# Exploring a nanobody's interface with a nucleotidyltransferase

The target, a nucleotidyltransferase from unclassified Eubacteriales (possibly a single domain): MNSTIILNTIKKYRNNFIEYGISKIGLFGSYINDSNNEESDIDILIKFEEGKKNFDNYISIKFLLEDIFNKKVDLVDEDCIREELKYSILGSVMYV

The starting binder, a nanobody (VHH): EVQLVESGGGLVQAGGSLRLSCVASGITDPGRAMAWYRQPPGNERDWVATIGRFRTAYADSVKGRFTVSRDNAKNTLYLQMNSLEPEDTATYYCWDIRSRIWGQGTLVTVSS

Predicted starting complex, target first:
């Protein structure tokens, strides 16, 4: 619903994210900028532990987050951010 | 306790079709994300497909041939496999993403 609720929910499910190899997880985009509406995707930034990055874990986290929030999630890997977007995203992200 | 039981495996000719089922018990949220994996003989488990609340996703090797679906009233996950190839021979497993529980698997053998 709002950024505070989203961040607290991510904290609640921290063990699930760790089991899928997530070392960092944070919120960015419209929910941080107060520009969200009912149709807004939740923009989530993640970083994998060394050696844990693979497509299986990425897919699992994306679908798990959508389960948890009952909303669509735009999941972005910190190591794969396009250079032109890096400054904006990393400057605004709120990590859990 | 989450338990997953796969069924529907067997021997099928190349080009044929087969439908797998996975019955889940111990799940209080029947719409939650579930996946199919497969393990070819002598190889590691490979991701096949995932179904969630808003979308499905498929491995490139099965796109257009396999369809994942579910019946939430029966807590059952399905995998429809069409245009089967010998390379699809594997033990097929369902996987609960939240609990990280595997089923026992069901063997599919595709003969040329």

The site is mostly helical. On the target, F55, I59, F63 and L64 offer hydrophobic surface, bordered by acidic D56, E66 and D67. N16, E19 and Y20 lie on a second helical stretch, and N70, K71 and K72 form a loop. The binder meets this surface with its framework and three variable loops, CDR1, CDR2 and CDR3. Numbering is sequential along each chain and follows no antibody scheme.

All structures, and all verdicts on binding, are computed rather than measured. Each round mutates the parent, meaning the best binder so far, and is compared with it.

## Round 1: I to Y at position 97

The binder's I97, in CDR3, rests against target Y20 and S60. What happens with a larger, aromatic side chain here?

Prediction: Binding is weaker, and the parent stays. Y97 still touches target S60 but loses Y20, and its backbone hydrogen bond moves from Y20 to N16. Binder W95, R98 and R100 also lose contacts, suggesting that the ring unsettles the loop.

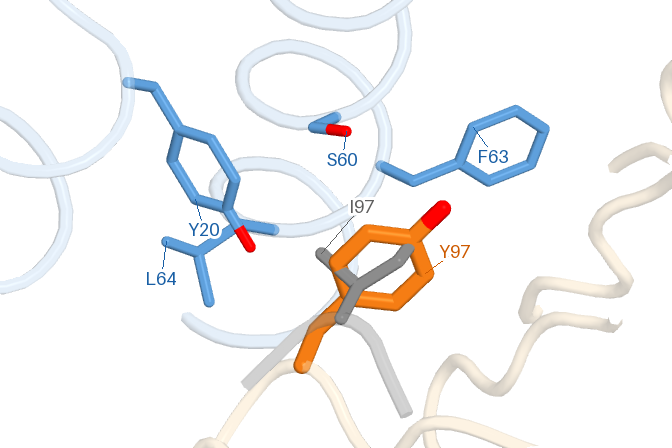
I to Y at position 97 near target Y20, S60, F63 and L64, with the old side chain gray, the new one orange and target residues blue. Only one of the repeated predictions is pictured each time, with dashes for its possible hydrogen bonds; only those that persist from model to model count as bonds in the text.

## Round 2: A to S at position 33

In CDR1, binder A33 lies against target F63, and its backbone hydrogen-bonds to D67. What does adding a hydroxyl do?

Prediction: The rank is about the same, so alanine stays. Serine keeps both contacts and adds a second hydrogen bond to target D67. That bond may only repay the cost of taking the hydroxyl out of water.

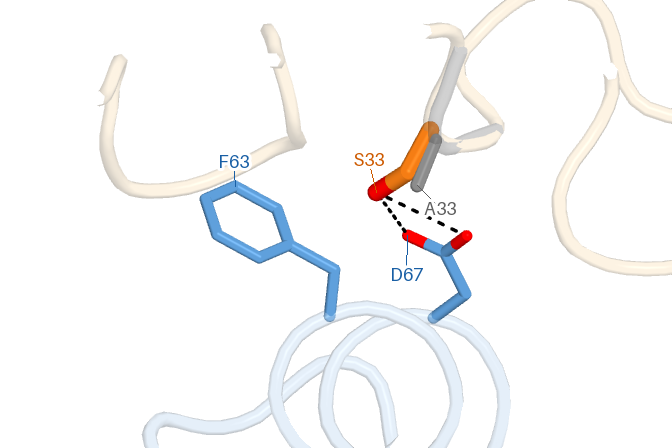
A to S at position 33, with target F63 and D67.

## Round 3: F to S at position 54

The binder's F54, in CDR2, lies along target E66, N70, K71 and K72. How does a small polar residue compare?

Prediction: Binding is essentially unchanged, and the parent is kept. S54 makes no lasting contact, and binder A33 loses its backbone bond to target D67. The contacts do not explain why these losses cost so little.

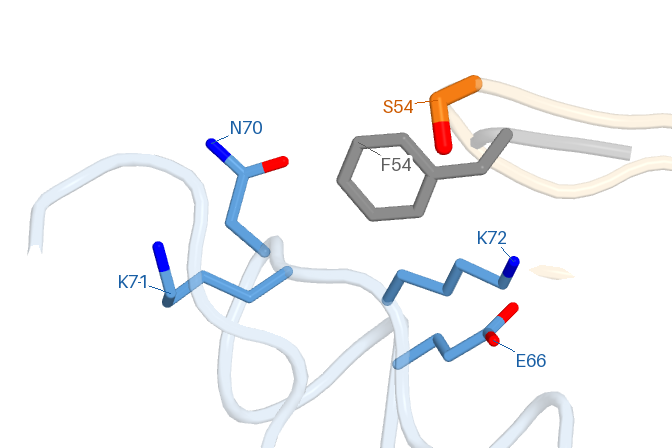
F to S at position 54, with target E66, N70, K71 and K72.

## Round 4: F to D at position 54

The target has both charges here, in E66, K71 and K72. How does an acidic side chain fare?

Prediction: This design ranks lower and is dropped. Like serine, aspartate gives up the ring's contacts, and it pairs with neither lysine. Repulsion from target E66 could explain the difference, although binder W95 also stops packing against target Y20.

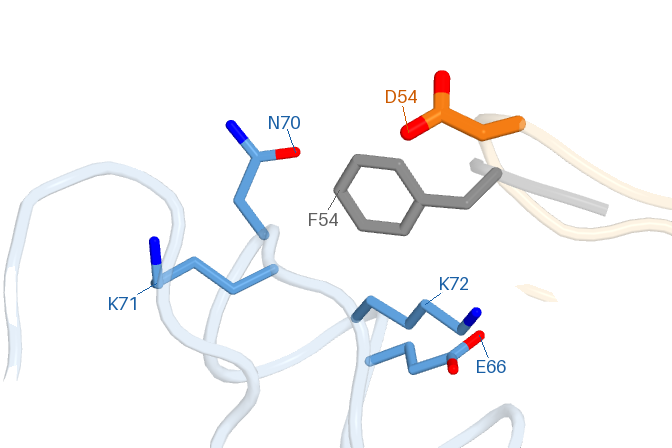
F to D at position 54, with target E66, N70, K71 and K72.

## Round 5: W to N at position 95

Binder W95, in CDR3, both leans on and hydrogen-bonds to target Y20. What follows from a much smaller amide?

Prediction: The mutation is predicted to improve binding, and N95 enters the parent. Asparagine has no persistent target contact, and binder I97 and R100 lose hydrogen bonds. Meanwhile binder A33 gains packing with target D67, and binder W47 with target D56. Removing the bulky ring may let the nanobody settle differently, but the contacts alone do not account for the gain.

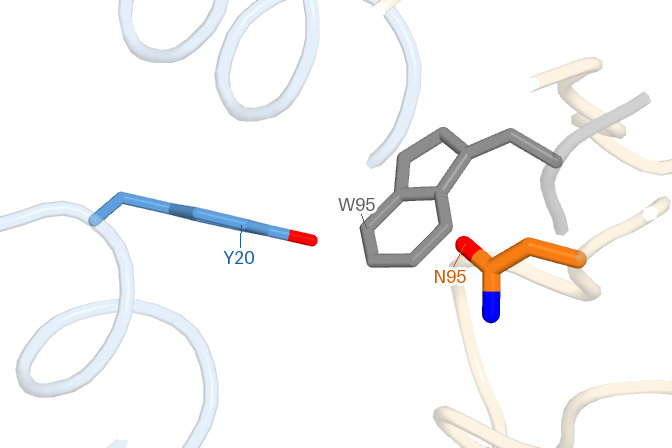
W to N at position 95, with target Y20.

## Round 6: A to E at position 33

Binder A33 now nestles against target F63 and D67. What is the effect of a longer, negatively charged side chain?

Prediction: Binding is far weaker, so alanine remains. The modelled pose shifts, and E33 trades both partners for a hydrogen bond to target Y58 and a salt bridge to K62. Glutamate probably suits the original spot poorly, between an aromatic ring and another acid.

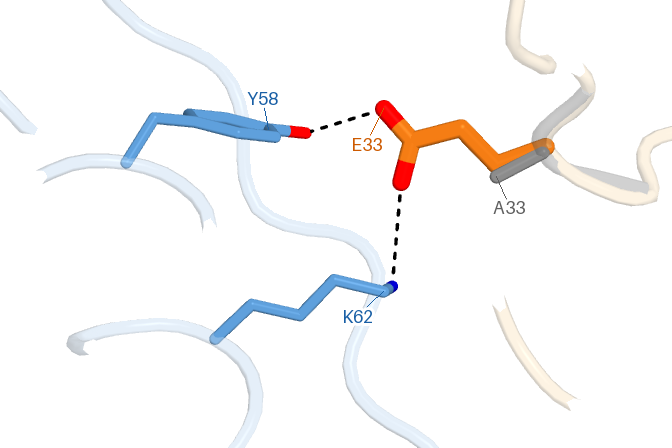
A to E at position 33, with the old binder laid onto the new pose and target Y58 and K62 drawn.

## Round 7: R to K at position 55

In CDR2, binder R55 touches target F63 and forms a salt bridge with E66, while lying close to positively charged K62. How does lysine compare?

Prediction: The rank hardly moves, and arginine stays. K55 keeps only the F63 contact. Losing the attraction to target E66 may be offset by escaping the repulsion from K62.

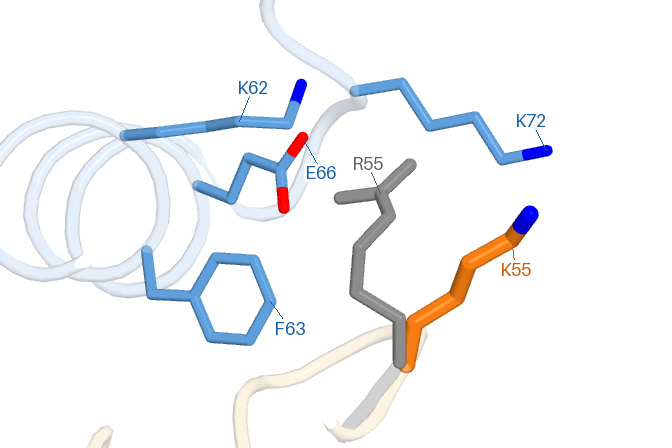
R to K at position 55, with target K62, F63, E66 and K72.

## Round 8: R to I at position 100

Binder R100, in CDR3, touches target N16 and forms a salt bridge with E19. What happens when a branched hydrocarbon replaces it?

Prediction: Predicted binding is stronger, and I100 is carried forward. Isoleucine lies against target N15, N16 and E19, while binder I97 regains its backbone bond to target Y20. Exposed salt bridges often contribute little, so compact packing on this helix may be worth more.

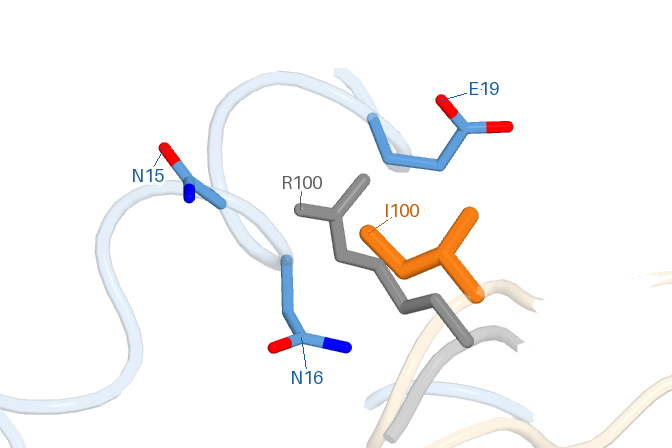
R to I at position 100, with target N15, N16 and E19.

## Round 9: I to F at position 51

The binder's I51, in CDR2, only grazes target F63. What does an aromatic ring do here?

Prediction: The design ranks far lower and is discarded. F51 finds no stable partner on the target. Binder A33 loses target F63, binder T50 loses target I59, and binder D46 comes near like-charged target D56. Position 51 usually points into a nanobody's own fold, so extra bulk may distort the binding face.

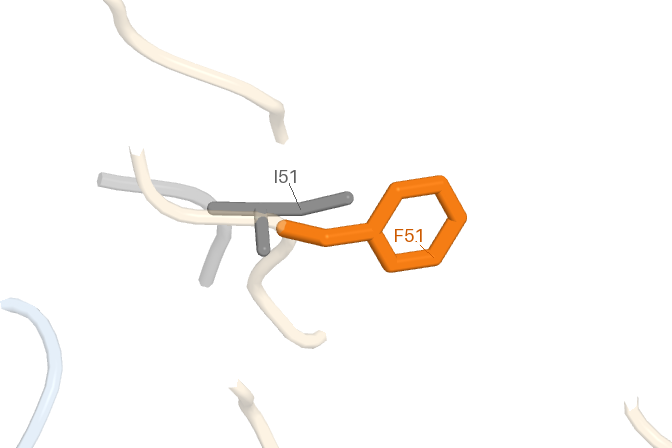
I to F at position 51, with no target residue close enough to be drawn.

## Round 10: A to E at position 33

The parent now carries I100, and its A33 contacts target F63 and D67. How does glutamate fare in this background?

Prediction: Again the mutation is predicted to impair binding severely, and alanine stays. This time E33 keeps the backbone bond to target D67, presses against S60, F63 and L64, and hydrogen-bonds to the L64 backbone. These added contacts probably cannot pay for placing a charge in a largely hydrophobic spot.

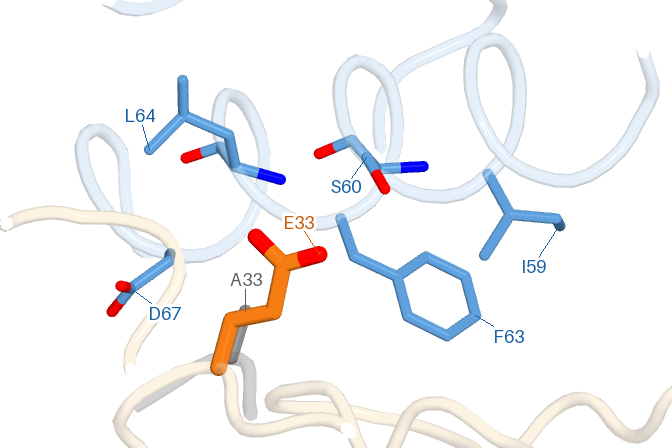
A to E at position 33, with target I59, S60, F63, L64 and D67.

## Round 11: F to W at position 54

Binder F54 currently touches target E66, K71 and K72. What changes with a larger ring?

Prediction: Binding is comparable, and phenylalanine is retained. W54 keeps all three partners and adds target N70, while binder I97 loses its backbone bond to target Y20. This edge of the site seems to have room for bulk without rewarding it.

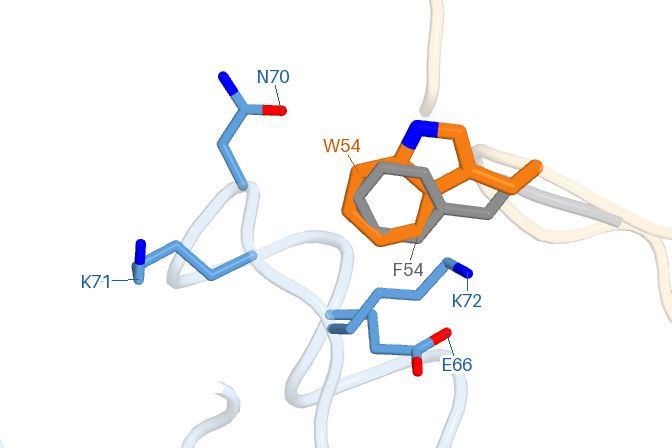
F to W at position 54, with target E66, N70, K71 and K72.

## Round 12: A to V at position 33 and F to V at position 54

One mutation enlarges the binder residue facing target F63 and D67, and the other shrinks the one beside target K71 and K72. How does the pair fare?

Prediction: It ranks far lower, and neither mutation is kept. The complex cannot be modelled reliably, so there are no new contacts to interpret. Crowding at position 33 is plausible, but the two mutations cannot be separated.

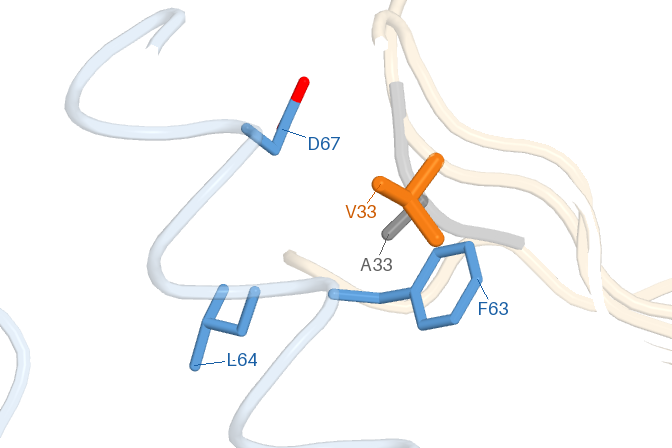
A to V at position 33, with target F63, L64 and D67.

## Round 13: F to A at position 54

What happens when the binder's ring is cut back to a methyl group?

Prediction: Binding is weaker, so the parent stands. A54 loses target E66, K71 and K72. Lost packing is not a full explanation, since serine gave up those contacts without penalty in an earlier parent. Either the background or serine's polarity may matter.

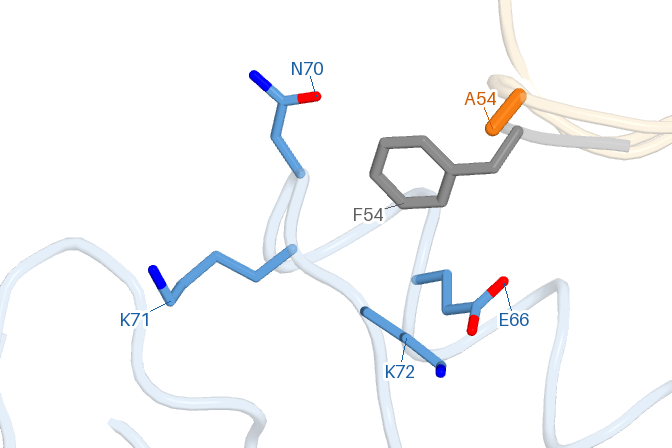
F to A at position 54, with target E66, N70, K71 and K72.

## Round 14: I to T at position 51 and R to H at position 55

Both CDR2 mutations introduce smaller side chains, and histidine is usually uncharged. What is their joint effect?

Prediction: The design ranks level with the parent, which is kept. T51 brushes target F63 as isoleucine did. H55 only skims target F63 and K72, leaving behind both the E66 salt bridge and the K62 repulsion. As with lysine, those changes may cancel, though neither mutation is isolated here.

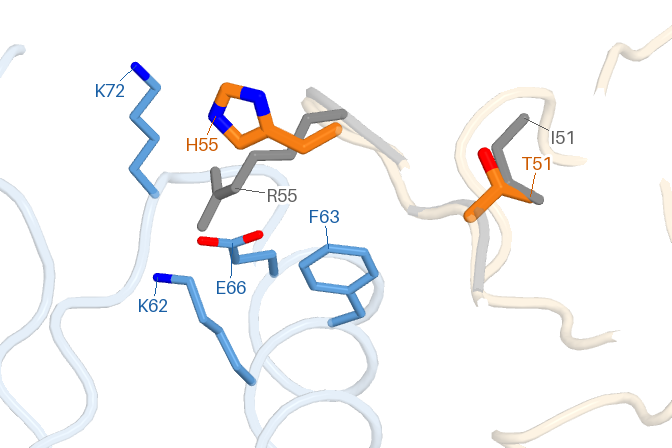
R to H at position 55 and I to T at position 51, with target K62, F63, E66 and K72.

## Round 15: R to K at position 53

Binder R53, in CDR2, forms a salt bridge with target D67 and hydrogen-bonds to N70 and the backbones of E66 and D67. How does lysine perform in its place?

Prediction: Binding is little changed, and arginine stays. K53 retains only its packing and hydrogen bond with target N70. A positive hydrogen-bond donor near these acids may be enough without arginine's full network.

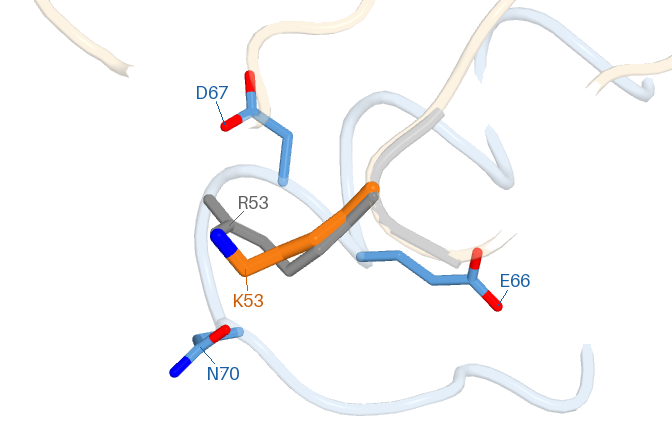
R to K at position 53, with target E66, D67 and N70.

## Round 16: G to D at position 52

Binder G52, in CDR2, has no side chain and makes only glancing contact with target F63. What does adding one with a negative charge do?

Prediction: The rank falls sharply, and glycine remains. D52 presses on target F63, while binder A33 loses that ring and binder T50 loses target I59. Aspartate may crowd its neighbours, bury a charge or restrict a backbone shape that glycine allows.

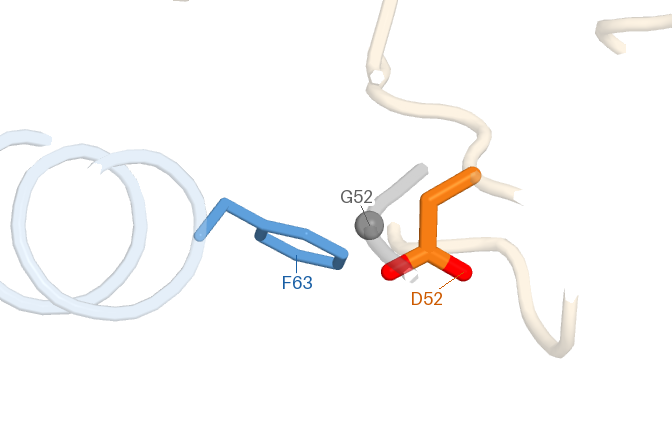
G to D at position 52, with target F63.

## Round 17: R to L at position 53

How does a hydrophobic binder residue fare beside target E66, D67 and N70?

Prediction: Predicted binding is much weaker, and the mutation is dropped. L53 touches target N70 but makes none of arginine's polar bonds, and binder A33 and T50 lose target F63 and I59, respectively. Since lysine was tolerated, the position appears to need positive charge, hydrogen bonding or both.

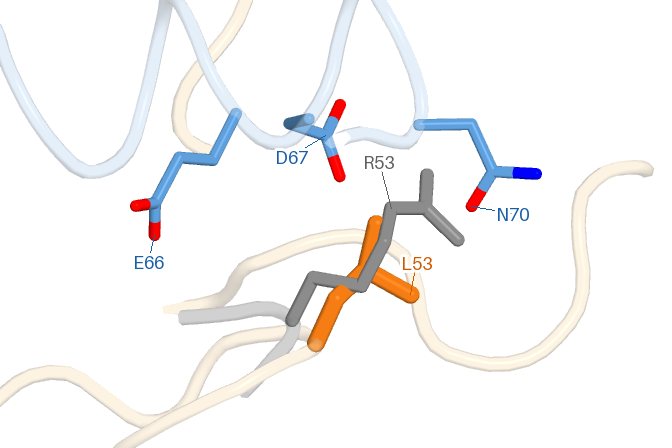
R to L at position 53, with target E66, D67 and N70.

## Round 18: I to K at position 97 and I to L at position 100

In CDR3, binder I97 rests on target Y20 and L64, and binder I100 on target N15, N16 and E19. What comes of adding a charge at one position and changing the branching at the other?

Prediction: The pair ranks higher and becomes the parent. K97 keeps its backbone bonds to target N16 and Y20 and its packing on Y20, and trades L64 for a hydrogen bond and packing with S60. L100 exchanges target N15 for Y20. In the framework, binder Y37 gains packing and a hydrogen bond with target D56. Lysine's slender chain may fit where tyrosine did not, but neither mutation can be credited alone.

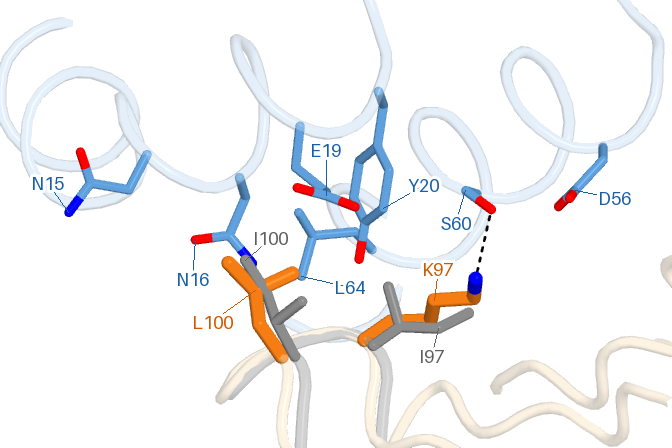
I to K at position 97 and I to L at position 100, with target N15, N16, E19, Y20, D56, S60 and L64.

## Round 19: R to V at position 98

Binder R98, in CDR3, lies against target Y13, L64 and D67 and forms a salt bridge with D67. What does a short hydrophobic side chain do?

Prediction: Binding stays about the same, so arginine is kept. V98 loses target Y13 and D67 but preserves the L64 packing and the backbone bond to N16. Those shared contacts may be the position's main contribution.

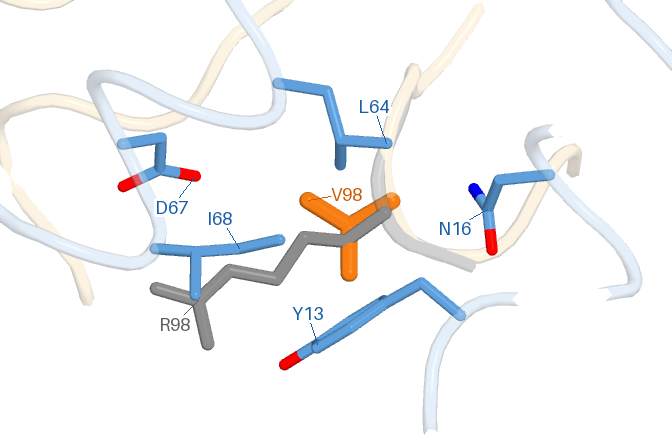
R to V at position 98, with target Y13, N16, L64, D67 and I68.

## The best design

The design from round 18 is the best overall. It carries N95, K97 and L100, ranks far above the start and has a confidently modelled interface.

Its sequence: EVQLVESGGGLVQAGGSLRLSCVASGITDPGRAMAWYRQPPGNERDWVATIGRFRTAYADSVKGRFTVSRDNAKNTLYLQMNSLEPEDTATYYCNDKRSLIWGQGTLVTVSS

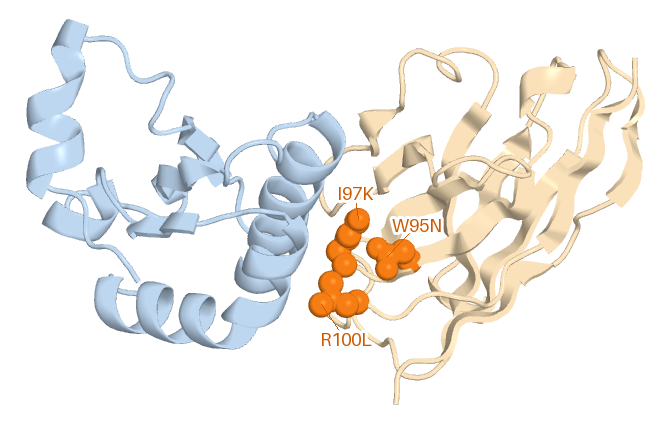
The final complex, with the target pale blue, the binder pale orange and the side chains that differ from the start as orange spheres.

## What this target wants from a binder

The predictions favor close, undisturbed packing around target F63 and I59, supplied by binder A33, T50, R55 and A57. Position 33 does best with a small, uncharged residue, alanine or serine, and position 52 with glycine rather than aspartate. Framework Y37 and W47, never mutated here, cover target D56 and F55.

Beside target E66, D67 and N70, the predictions favor arginine or lysine at binder position 53. An aromatic residue is a dependable choice at 54, although serine is tolerated in the starting design. The salt bridges from binder positions 55 and 98 appear dispensable.

Every gain comes from CDR3. The favored combination is asparagine rather than tryptophan at 95, an aliphatic residue at 100 against target N16 and E19, and lysine at 97, tested only together with L100. The backbone of this loop hydrogen-bonds to target N16 and Y20.

The predictions argue against acidic residues at binder positions 33, 52 and 54, phenylalanine at 51, leucine at 53, alanine at 54 and tyrosine at 97. An added contact is no guarantee of stronger predicted binding: its chemistry has to suit the spot, and the neighbouring residues have to stay well seated.